# Nanobody recognition of a DUF6894 domain-containing protein

The target is a DUF6894 domain-containing protein from the Rhizobium/Agrobacterium group.

Target sequence: MSSFQFRFWDRDGAVATDEIYEFRDLFAAVDEAKLVLAEMVLDGIPAKSGDVMAVEVVNADGVIAAKVGLTLSVDYPSA

Starting nanobody, numbered sequentially along the chain: QVQLQESGGGLVQPGGSLRLSCAASGTTDKVSPRGWYRQAPGKERELVASITKRGFLFYAESVEGRFTISRDNVKNTLYLQMNSLKPEDTAMYYCRDSRYGSWGQGTQVTVSS

Folding the sequences together gives this model.
């Protein structure tokens, strides 16, 4: 089991979980971070094409062990 | 269309407490407020706290341990309990709908020194 914290950020700032969470390994934490990012995107989609939202997986030493990101892209094809 | 109404702001002394509410009215429970933001004069807007459907509570470092986000799913209402308020918490506080850039008028929180 390994301890991780999630940190979310976008153009409006950065926030982190108030608790440390236990996962079997980094890959399990990354899988959960993907789900967290998806939910937060549904709650606040980036305002502009090219904007980035990310969930960072931070280990017990305070080091970013992984970063799960998303960039919004919108294309309006001509008729 | 979803409309958000923030309330509960006011003038309070340092060390005081306030409880903000954000009521959402609208078409579905899928469009519900889950985050609090604030903007102080001359500063960029920042995300203060968020609560996810999966049960994760997120806080800005500057408010961790002092603010508590919660949600009443029956009333579709988001809350922010603010304790141990400091002058630097002075800002207009907003909750956010799930659409781009839709902000209400907010509720002013002023912590006098």
């Amino acid at each position: 089991m390994s301890s991780f914290q999630f940190r979310f950020w976008d153009r409006d700032g950065a926030v982190a979980t108030d608790e440390i969470y236990e996962f079997r390994d980094l890959f399990a934490a990354v899988d959960e971070a993907k789900l967290v990012l998806a939910e937060m995107v549904l709650d606040g989609i980036p305002a502009k094409s090219g904007d980035v939202m990310a969930v960072e997986v931070v280990n017990a030493d305070g080091v970013i062990a992984a970063k799960v990101g998303l960039t919004l892209s919108v294309d309006y094809p001509s008729a | 269309q979803v409309q958000l109404q923030e309330s509960g702001g006011g003038l309070v002394q340092p060390g005081g407490s306030l409880r903000l509410s954000c009521a959402a009215s609208g078409t579905t429970d899928k469009v519900s407020p889950r985050g609090w933001y604030r903007q102080a004069p001359g500063k960029e807007r920042e995300l203060v706290a968020s609560i996810t459907k999966r049960g994760f509570l997120f806080y800005a470092e500057s408010v961790e341990g002092r603010f508590t986000i919660s949600r009443d799913n029956v009333k579709n209402t988001l809350y922010l309990q603010m304790n141990s308020l400091k002058p630097e918490d002075t800002a207009m506080y907003y909750c956010r709908d799930s659409r781009y850039g839709s902000w209400g008028q907010g509720t002013q929180v002023t912590v006098s020194s």

Every structure and effect here is computed rather than measured, with outcomes drawn from comparisons of predicted interfaces.

## CDR2 and the surface around target F6

The first mutant is F56V+Y59M+S98N. In the binder's CDR2, F56 rests against target F6, T17, Y21, E32 and V36, while Y59 pairs its backbone with target A16 and touches D18. In CDR3, S98 meets target D43. The predicted call is that these edits reduce binding. The mutant cannot be placed reliably on the target, so its contacts are unknown. Valine may be too short to fill the space at 56, but the other edits could equally be responsible.

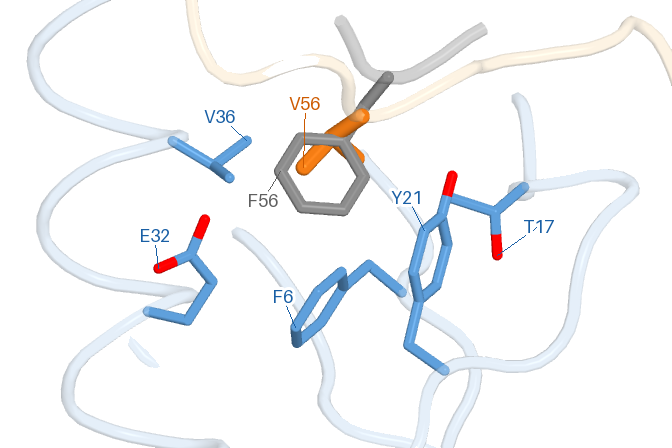
F56V among target F6, T17, Y21, E32 and V36, with the old side chain gray, the new one orange and target residues blue. Only one of the repeated predictions is pictured each time, with dashes for its possible hydrogen bonds; the text goes by what most predictions agree on, which may be fewer bonds.

Next comes R54L+D97E+Y100L. Binder R54 lies against target E32 and L35, forms a salt bridge with E32 and has a backbone hydrogen bond to E39. In CDR3, D97 only grazes target D43, and Y100 has no lasting contact. Following these edits, the target is expected to be bound worse than by the running best, still the starting design. No dependable pose emerges. Removing a positive charge beside an acidic helix is a plausible cost, though it is not tested alone.

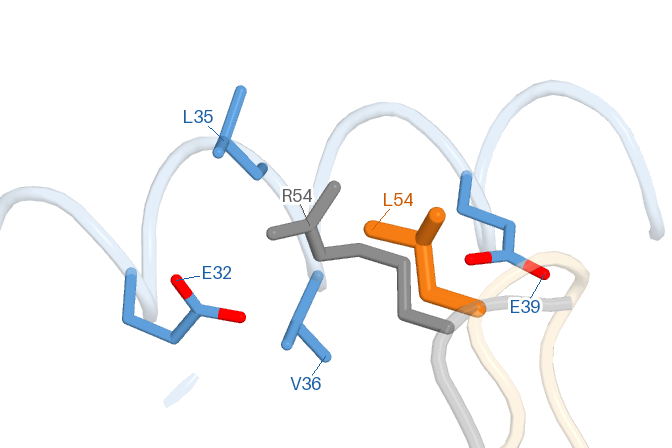
R54L, laid onto the earlier design's pose, beside target E32, L35, V36 and E39.

F58E changes a single CDR2 residue, one that contacts target F6, F8, V15, A16, T17 and V36. Under this edit, interaction with the target is predicted to be disfavoured, and the binder's placement becomes uncertain. The old ring sits in a largely nonpolar patch between the target's strands and helix. A carboxylate there would probably have to shed water with no positive partner to compensate.

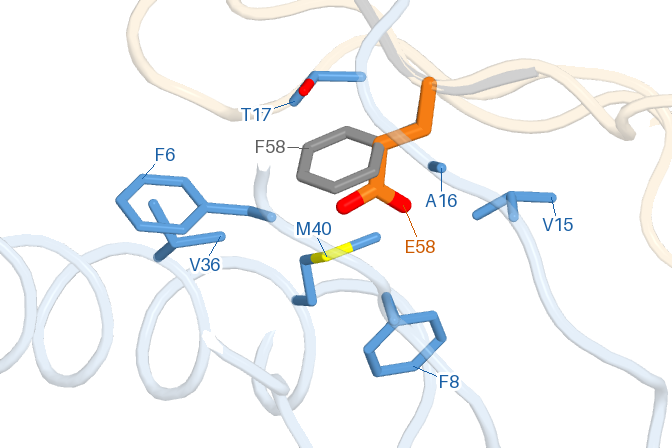
F58E, laid onto the earlier design's pose, among target F6, F8, V15, A16, T17, V36 and M40.

R34L+F56L+Y100T touches all three binder loops. R34, in CDR1, brushes target D43, F56 lies on the patch around target F6 and Y21, and Y100 has no steady partner. This mutant is modelled to engage the target less strongly than the running best does. With no trustworthy pose to inspect, the loss cannot be traced to a particular contact or edit. The starting design stays.

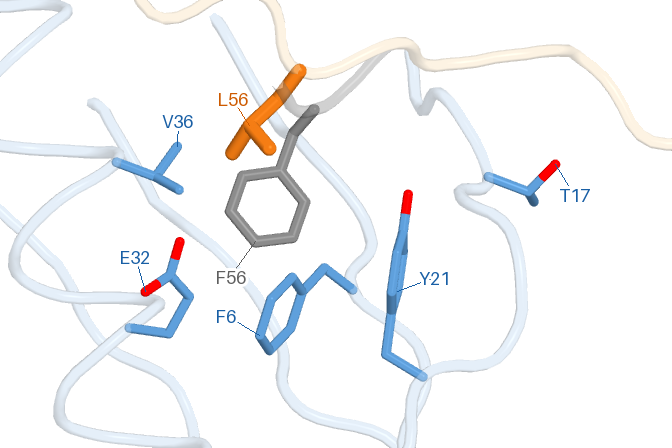
F56L beside target F6, T17, Y21, E32 and V36.

K53S+F56L+L57K lies wholly within CDR2. K53 leans on target E39 and has a backbone hydrogen bond to it, F56 occupies the same patch as before, and L57 pairs backbone to backbone with target D18. The predicted call is enhanced binding, and all three edits are carried forward.

Binder S53 keeps the backbone bond to target E39 and adds another hydrogen bond, a natural role for a small hydroxyl beside a carboxylate. Binder L56 retains target F6, Y21 and E32, while binder K57 now has a backbone hydrogen bond to target Y21. The credit cannot be divided. Since F56L also appears in the previous mutant, leucine seems acceptable here without guaranteeing a gain.

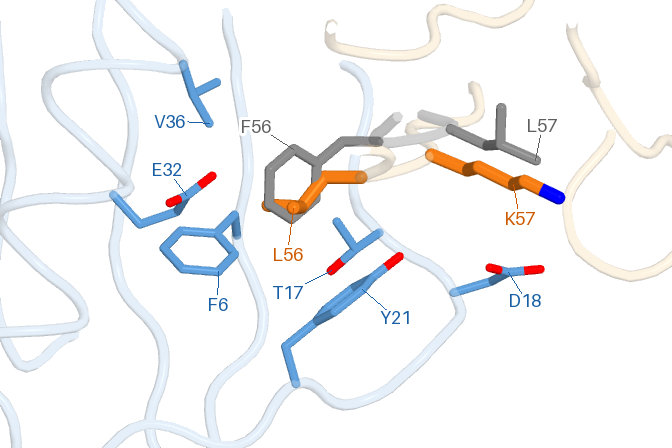
F56L and L57K with target F6, T17, D18, Y21, E32 and V36.

## The target's strand edge and its neighbours

In T28I+L56I+Y59R, binder T28 starts with no steady contact, L56 sits on target F6, Y21 and E32, and binder Y59 holds the backbone of target A16 while touching D18. Following these edits, the target is predicted to be bound better than by the running best, and the mutant takes its place.

Binder I28 still has no partner, but I56 adds target V36 to its contacts. Binder R59 keeps the backbone pairing, lies against target A16 and D18, and forms a salt bridge with D18. Nearby, binder K57 gains a salt bridge with target E19, and binder G65 a backbone hydrogen bond to target D18. Binder E64 stops resting on that aspartate, though their like charges lie close. Two positive side chains facing an acidic loop offer a likely explanation, perhaps helped by the fit of isoleucine, but no edit is isolated.

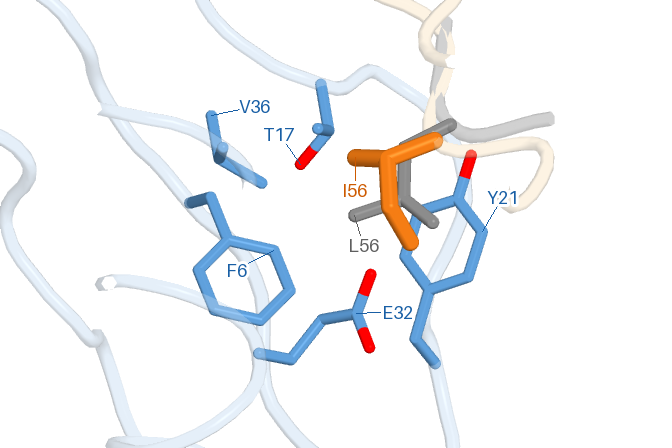
L56I among target F6, T17, Y21, E32 and V36.

F58Y adds a hydroxyl to the binder ring that now contacts target F6, F8, V15, A16, T17, V36 and M40. Under this edit, the computed interaction is disfavoured. The tyrosine hydrogen bonds to target D43 and keeps F8, V15 and M40, but loses F6, A16, T17 and V36. Binder S50 and K57 gain contacts, while binder R59 and G65 give up some with target D18. Satisfying the hydroxyl appears to draw the ring out of its nonpolar seat, at a cost the new hydrogen bonds do not repay.

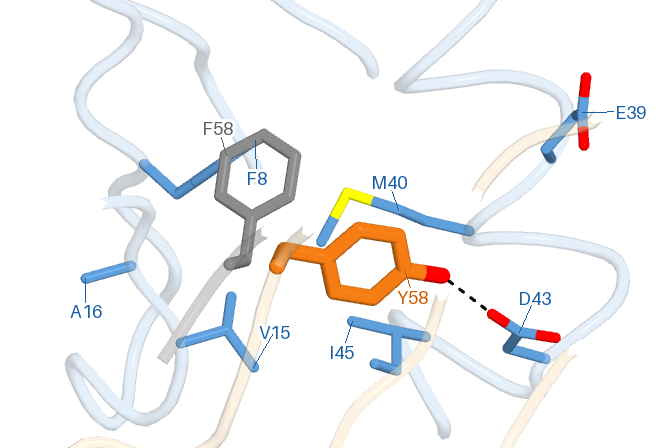
F58Y with target F8, V15, A16, E39, M40, D43 and I45.

R54H replaces the binder arginine that rests on target E32 and L35 and pairs with the charge of E32. The mutant is predicted to engage the target about as strongly as the running best does, and R54 is retained. Histidine loses the salt bridge and the contact with target L35, yet still touches E32 and hydrogen bonds to it. A polar partner for this glutamate may therefore be enough, even without a full charge.

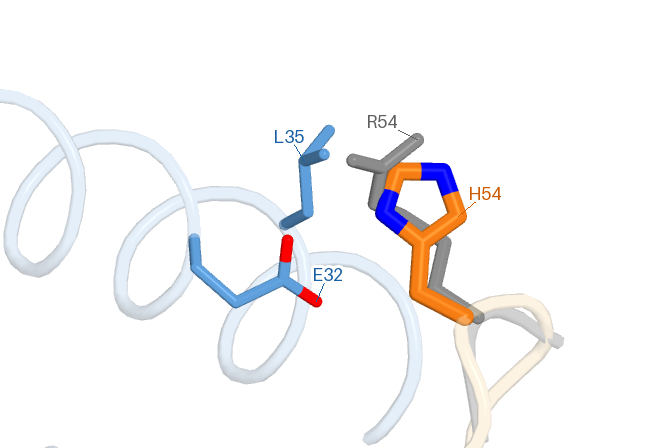
R54H beside target E32 and L35.

S32D+P33F+K57Y alters two CDR1 residues with no steady contacts, together with the lysine that bridges to target E19 and has a backbone bond to Y21. The predicted call is sharply reduced binding. Binder D32 and F33 find no partners, and Y57 keeps the backbone bond without the salt bridge. Binder R34 picks up target E39 and D43, while binder R59 and G65 lose contacts around target A16 and D18. The missing charge at 57 is a reasonable suspect, although replacing a proline could also reshape CDR1.

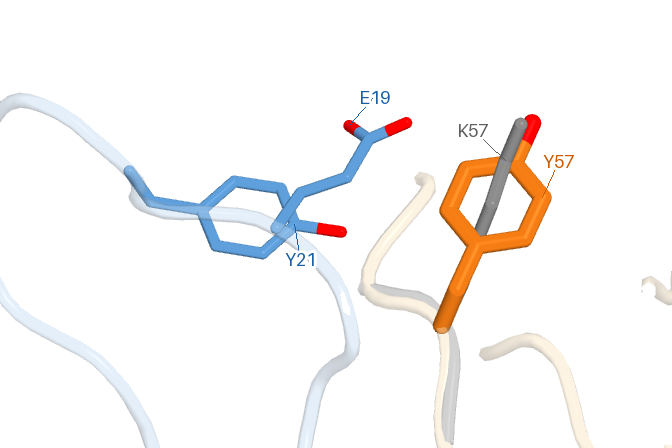
K57Y beside target E19 and Y21.

## CDR3, CDR1 and the target's D18–E19 loop

R99F changes a CDR3 arginine that has no lasting contact with the target. Following this edit, the target is expected to be bound better than by the running best, so F99 is carried forward. The new ring settles against target L42, and binder R96 gains a salt bridge with target D43. Covering a nonpolar side chain on the helix probably helps directly, and it may also position the loop for the neighbouring charge pair.

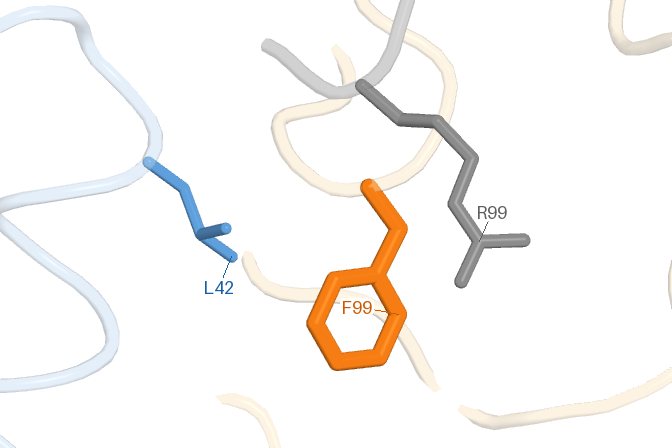
R99F beside target L42.

F58Q+R59F+S98M replaces the binder ring in the nonpolar patch, the arginine that holds target A16 and D18, and the serine that now touches target L42 and hydrogen bonds to D43. Under these edits, interaction is predicted to be strongly disfavoured. No reliable arrangement of the complex is found. Each edit plausibly mismatches its surroundings, putting a polar amide in a greasy site or a nonpolar group beside an aspartate, but their shares are unknown.

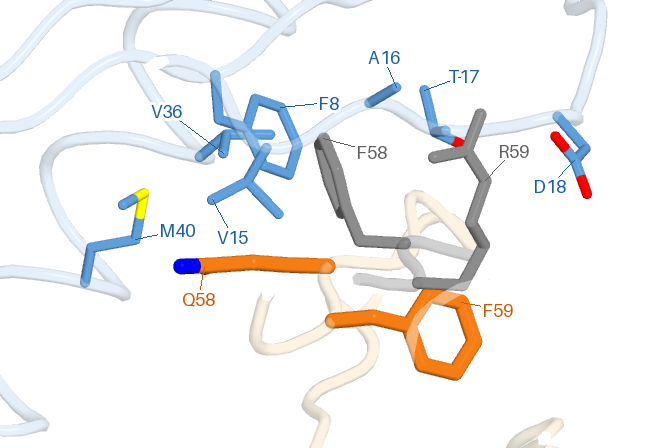
F58Q and R59F with target F8, V15, A16, T17, D18, V36 and M40.

R59N changes only the binder arginine, with its backbone pairing to target A16, its salt bridge to D18 and its packing against both. This mutant is modelled to engage the target less strongly than the running best does. Asparagine preserves the backbone pairing and both touches and hydrogen bonds to target D18, but the salt bridge and the packing against A16 are gone. Unlike at binder position 54, a neutral hydrogen bond seems an incomplete substitute here, suggesting that arginine's charge, its reach or both matter.

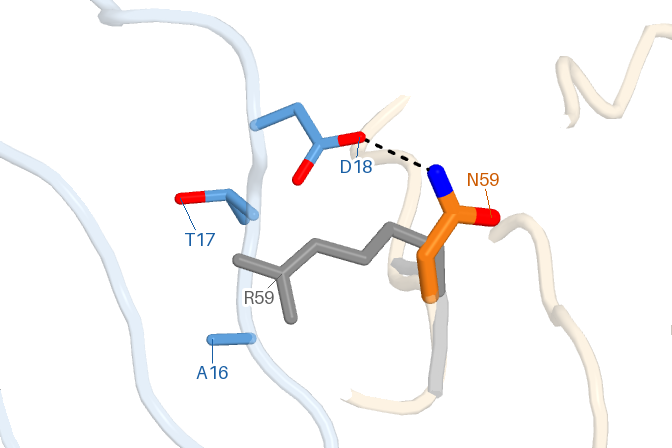
R59N beside target A16, T17 and D18.

R34M edits a CDR1 residue that has no steady target contact in the running best. The predicted call is enhanced binding, and M34 is kept. Methionine makes no steady contact either, so the contacts do not explain the gain. An indirect effect on the binder's own loops is possible.

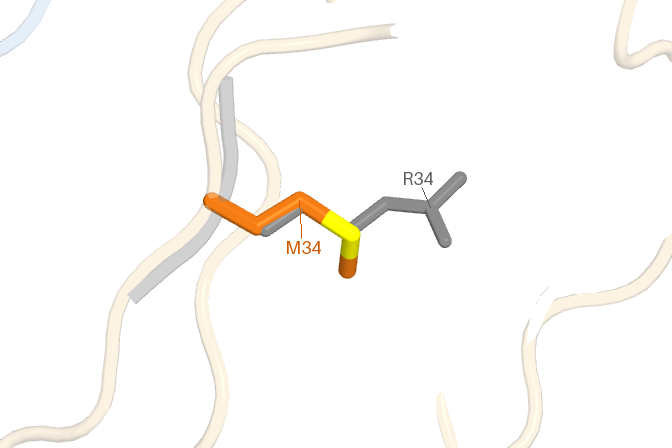
R34M, with no target residue close enough to be drawn.

K57V replaces only the binder lysine that forms a salt bridge with target E19 and a backbone hydrogen bond to Y21. Following this edit, the target is predicted to be bound far worse than by the running best. Valine keeps the backbone bond but cannot pair with the glutamate. Binder I56 and F58 gain contacts with target V36 and F8 respectively, while binder R59 loses its packing against target A16. Together with the earlier mutant containing K57Y, this points to the charge pair as an important interaction that extra nonpolar contact does not replace.

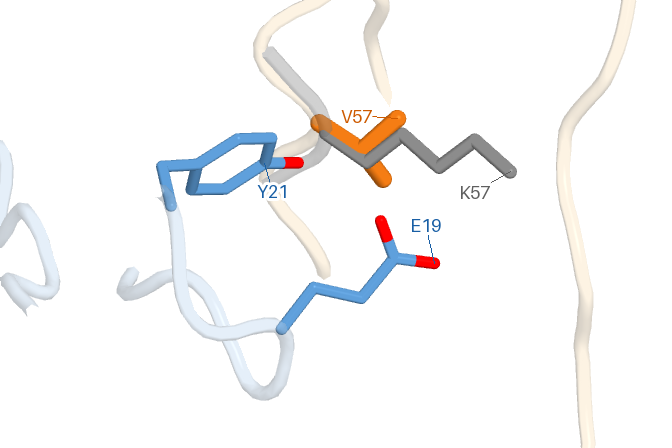
K57V beside target E19 and Y21.

## The target helix from E32 to D43

S53N+G55T+S98L enlarges three small binder residues. S53 hydrogen bonds to target E39, G55 just reaches target Y21, and S98 touches target L42 while bonding to D43. Under these edits, the modelled interaction is strongly disfavoured.

Binder N53 keeps the bonds to target E39 and also rests against it, and binder T55 remains at the fringe of target Y21. Binder L98 lies against target D43, with the hydrogen bond and the L42 contact gone. A hydrocarbon in place of a hydroxyl beside this carboxylate is a likely penalty. Losing glycine could also strain the CDR2 turn.

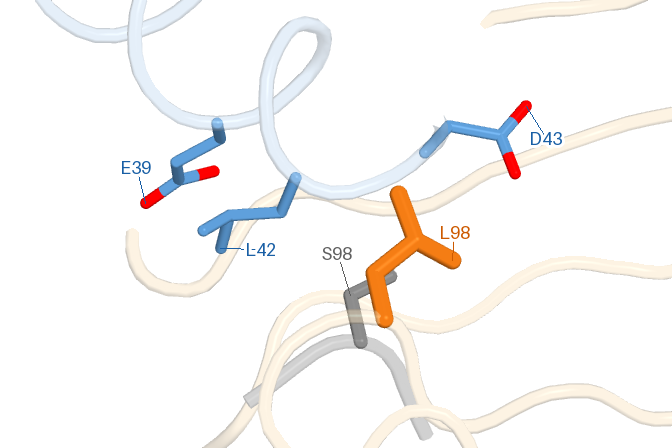
S98L beside target E39, L42 and D43.

R54L+F58V+S98R changes the binder's partner for target E32, its ring between target V15, V36 and M40, and its serine at target L42 and D43. The mutant is predicted to engage the target much less strongly than the running best does, and its pose is too uncertain to read. Valine is nonpolar but probably too small to span the patch that phenylalanine covers. That fits the other results at 58, though the accompanying edits may contribute.

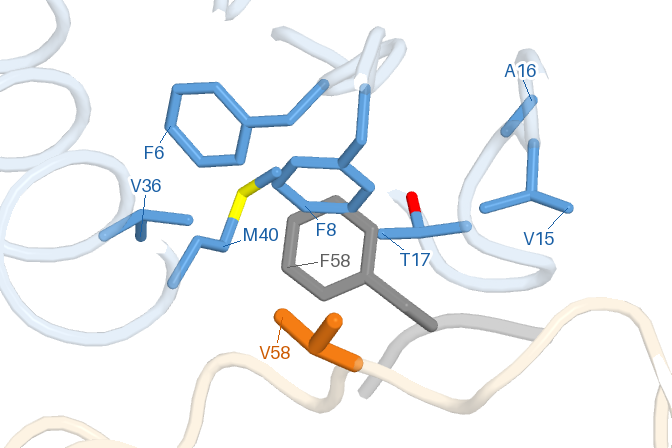
F58V among target F6, F8, V15, A16, T17, V36 and M40.

S53N+R96P+F99L alters the binder residues that hydrogen bond to target E39, form a salt bridge with D43 and cover L42, respectively. The predicted call is greatly reduced binding. Binder N53 keeps only the backbone bond, while P96 and L99 have no steady contacts. Binder S98 also leaves target L42, and binder L47 leaves target V15. New CDR1 contacts with target M40 and L42 apparently do not compensate. CDR3 seems to lose much of its hold on the helix, perhaps because proline both removes a charge and constrains the backbone.

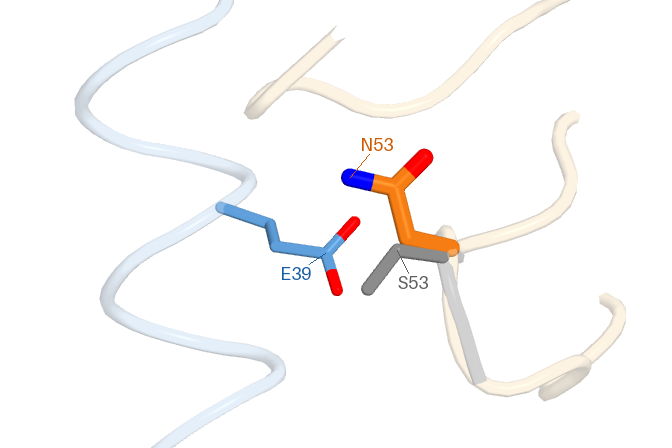
S53N beside target E39.

## The interface as a whole

The best design overall is the one reached with R34M. Relative to the start it carries T28I+R34M+K53S+F56I+L57K+Y59R+R99F, and it is predicted to bind far better, with a confidently modelled interface.

Final sequence: QVQLQESGGGLVQPGGSLRLSCAASGTIDKVSPMGWYRQAPGKERELVASITSRGIKFRAESVEGRFTISRDNVKNTLYLQMNSLKPEDTAMYYCRDSFYGSWGQGTQVTVSS

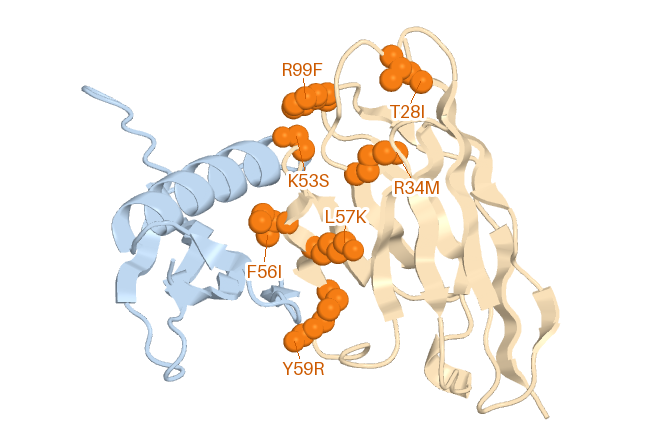
The whole final complex, with the target pale blue, the binder pale orange and the side chains that differ from the start as orange spheres.

The predictions favour a nonpolar centre in CDR2, flanked by partners for the target's acidic residues. Binder F58 covers the patch formed by target F6, V15, A16, T17, V36 and M40, and every mutant that replaces it fares worse. Beside it, isoleucine or leucine at 56 suits the surface at target F6 and Y21, though neither is tested alone.

At the target's loop, the favoured side chains are long and positive: binder K57 for target E19, and binder R59 for target D18, with the backbone at 59 paired to target A16. Along the helix, target E32 accepts either arginine or histidine at binder position 54. The best design meets target E39 and D43 with serines at 53 and 98, adds binder R96 as a charge partner for target D43, and covers target L42 with binder F99. Methionine at 34 is favoured for reasons the contacts do not show, while I28 has no demonstrated role.

The predictions argue against putting a charge or even a hydroxyl at binder position 58, and against removing the positive charges at 57 and 59. Less certainly, because those edits come only in combinations, they also discourage larger side chains at 98 and the joint loss of R96 and F99.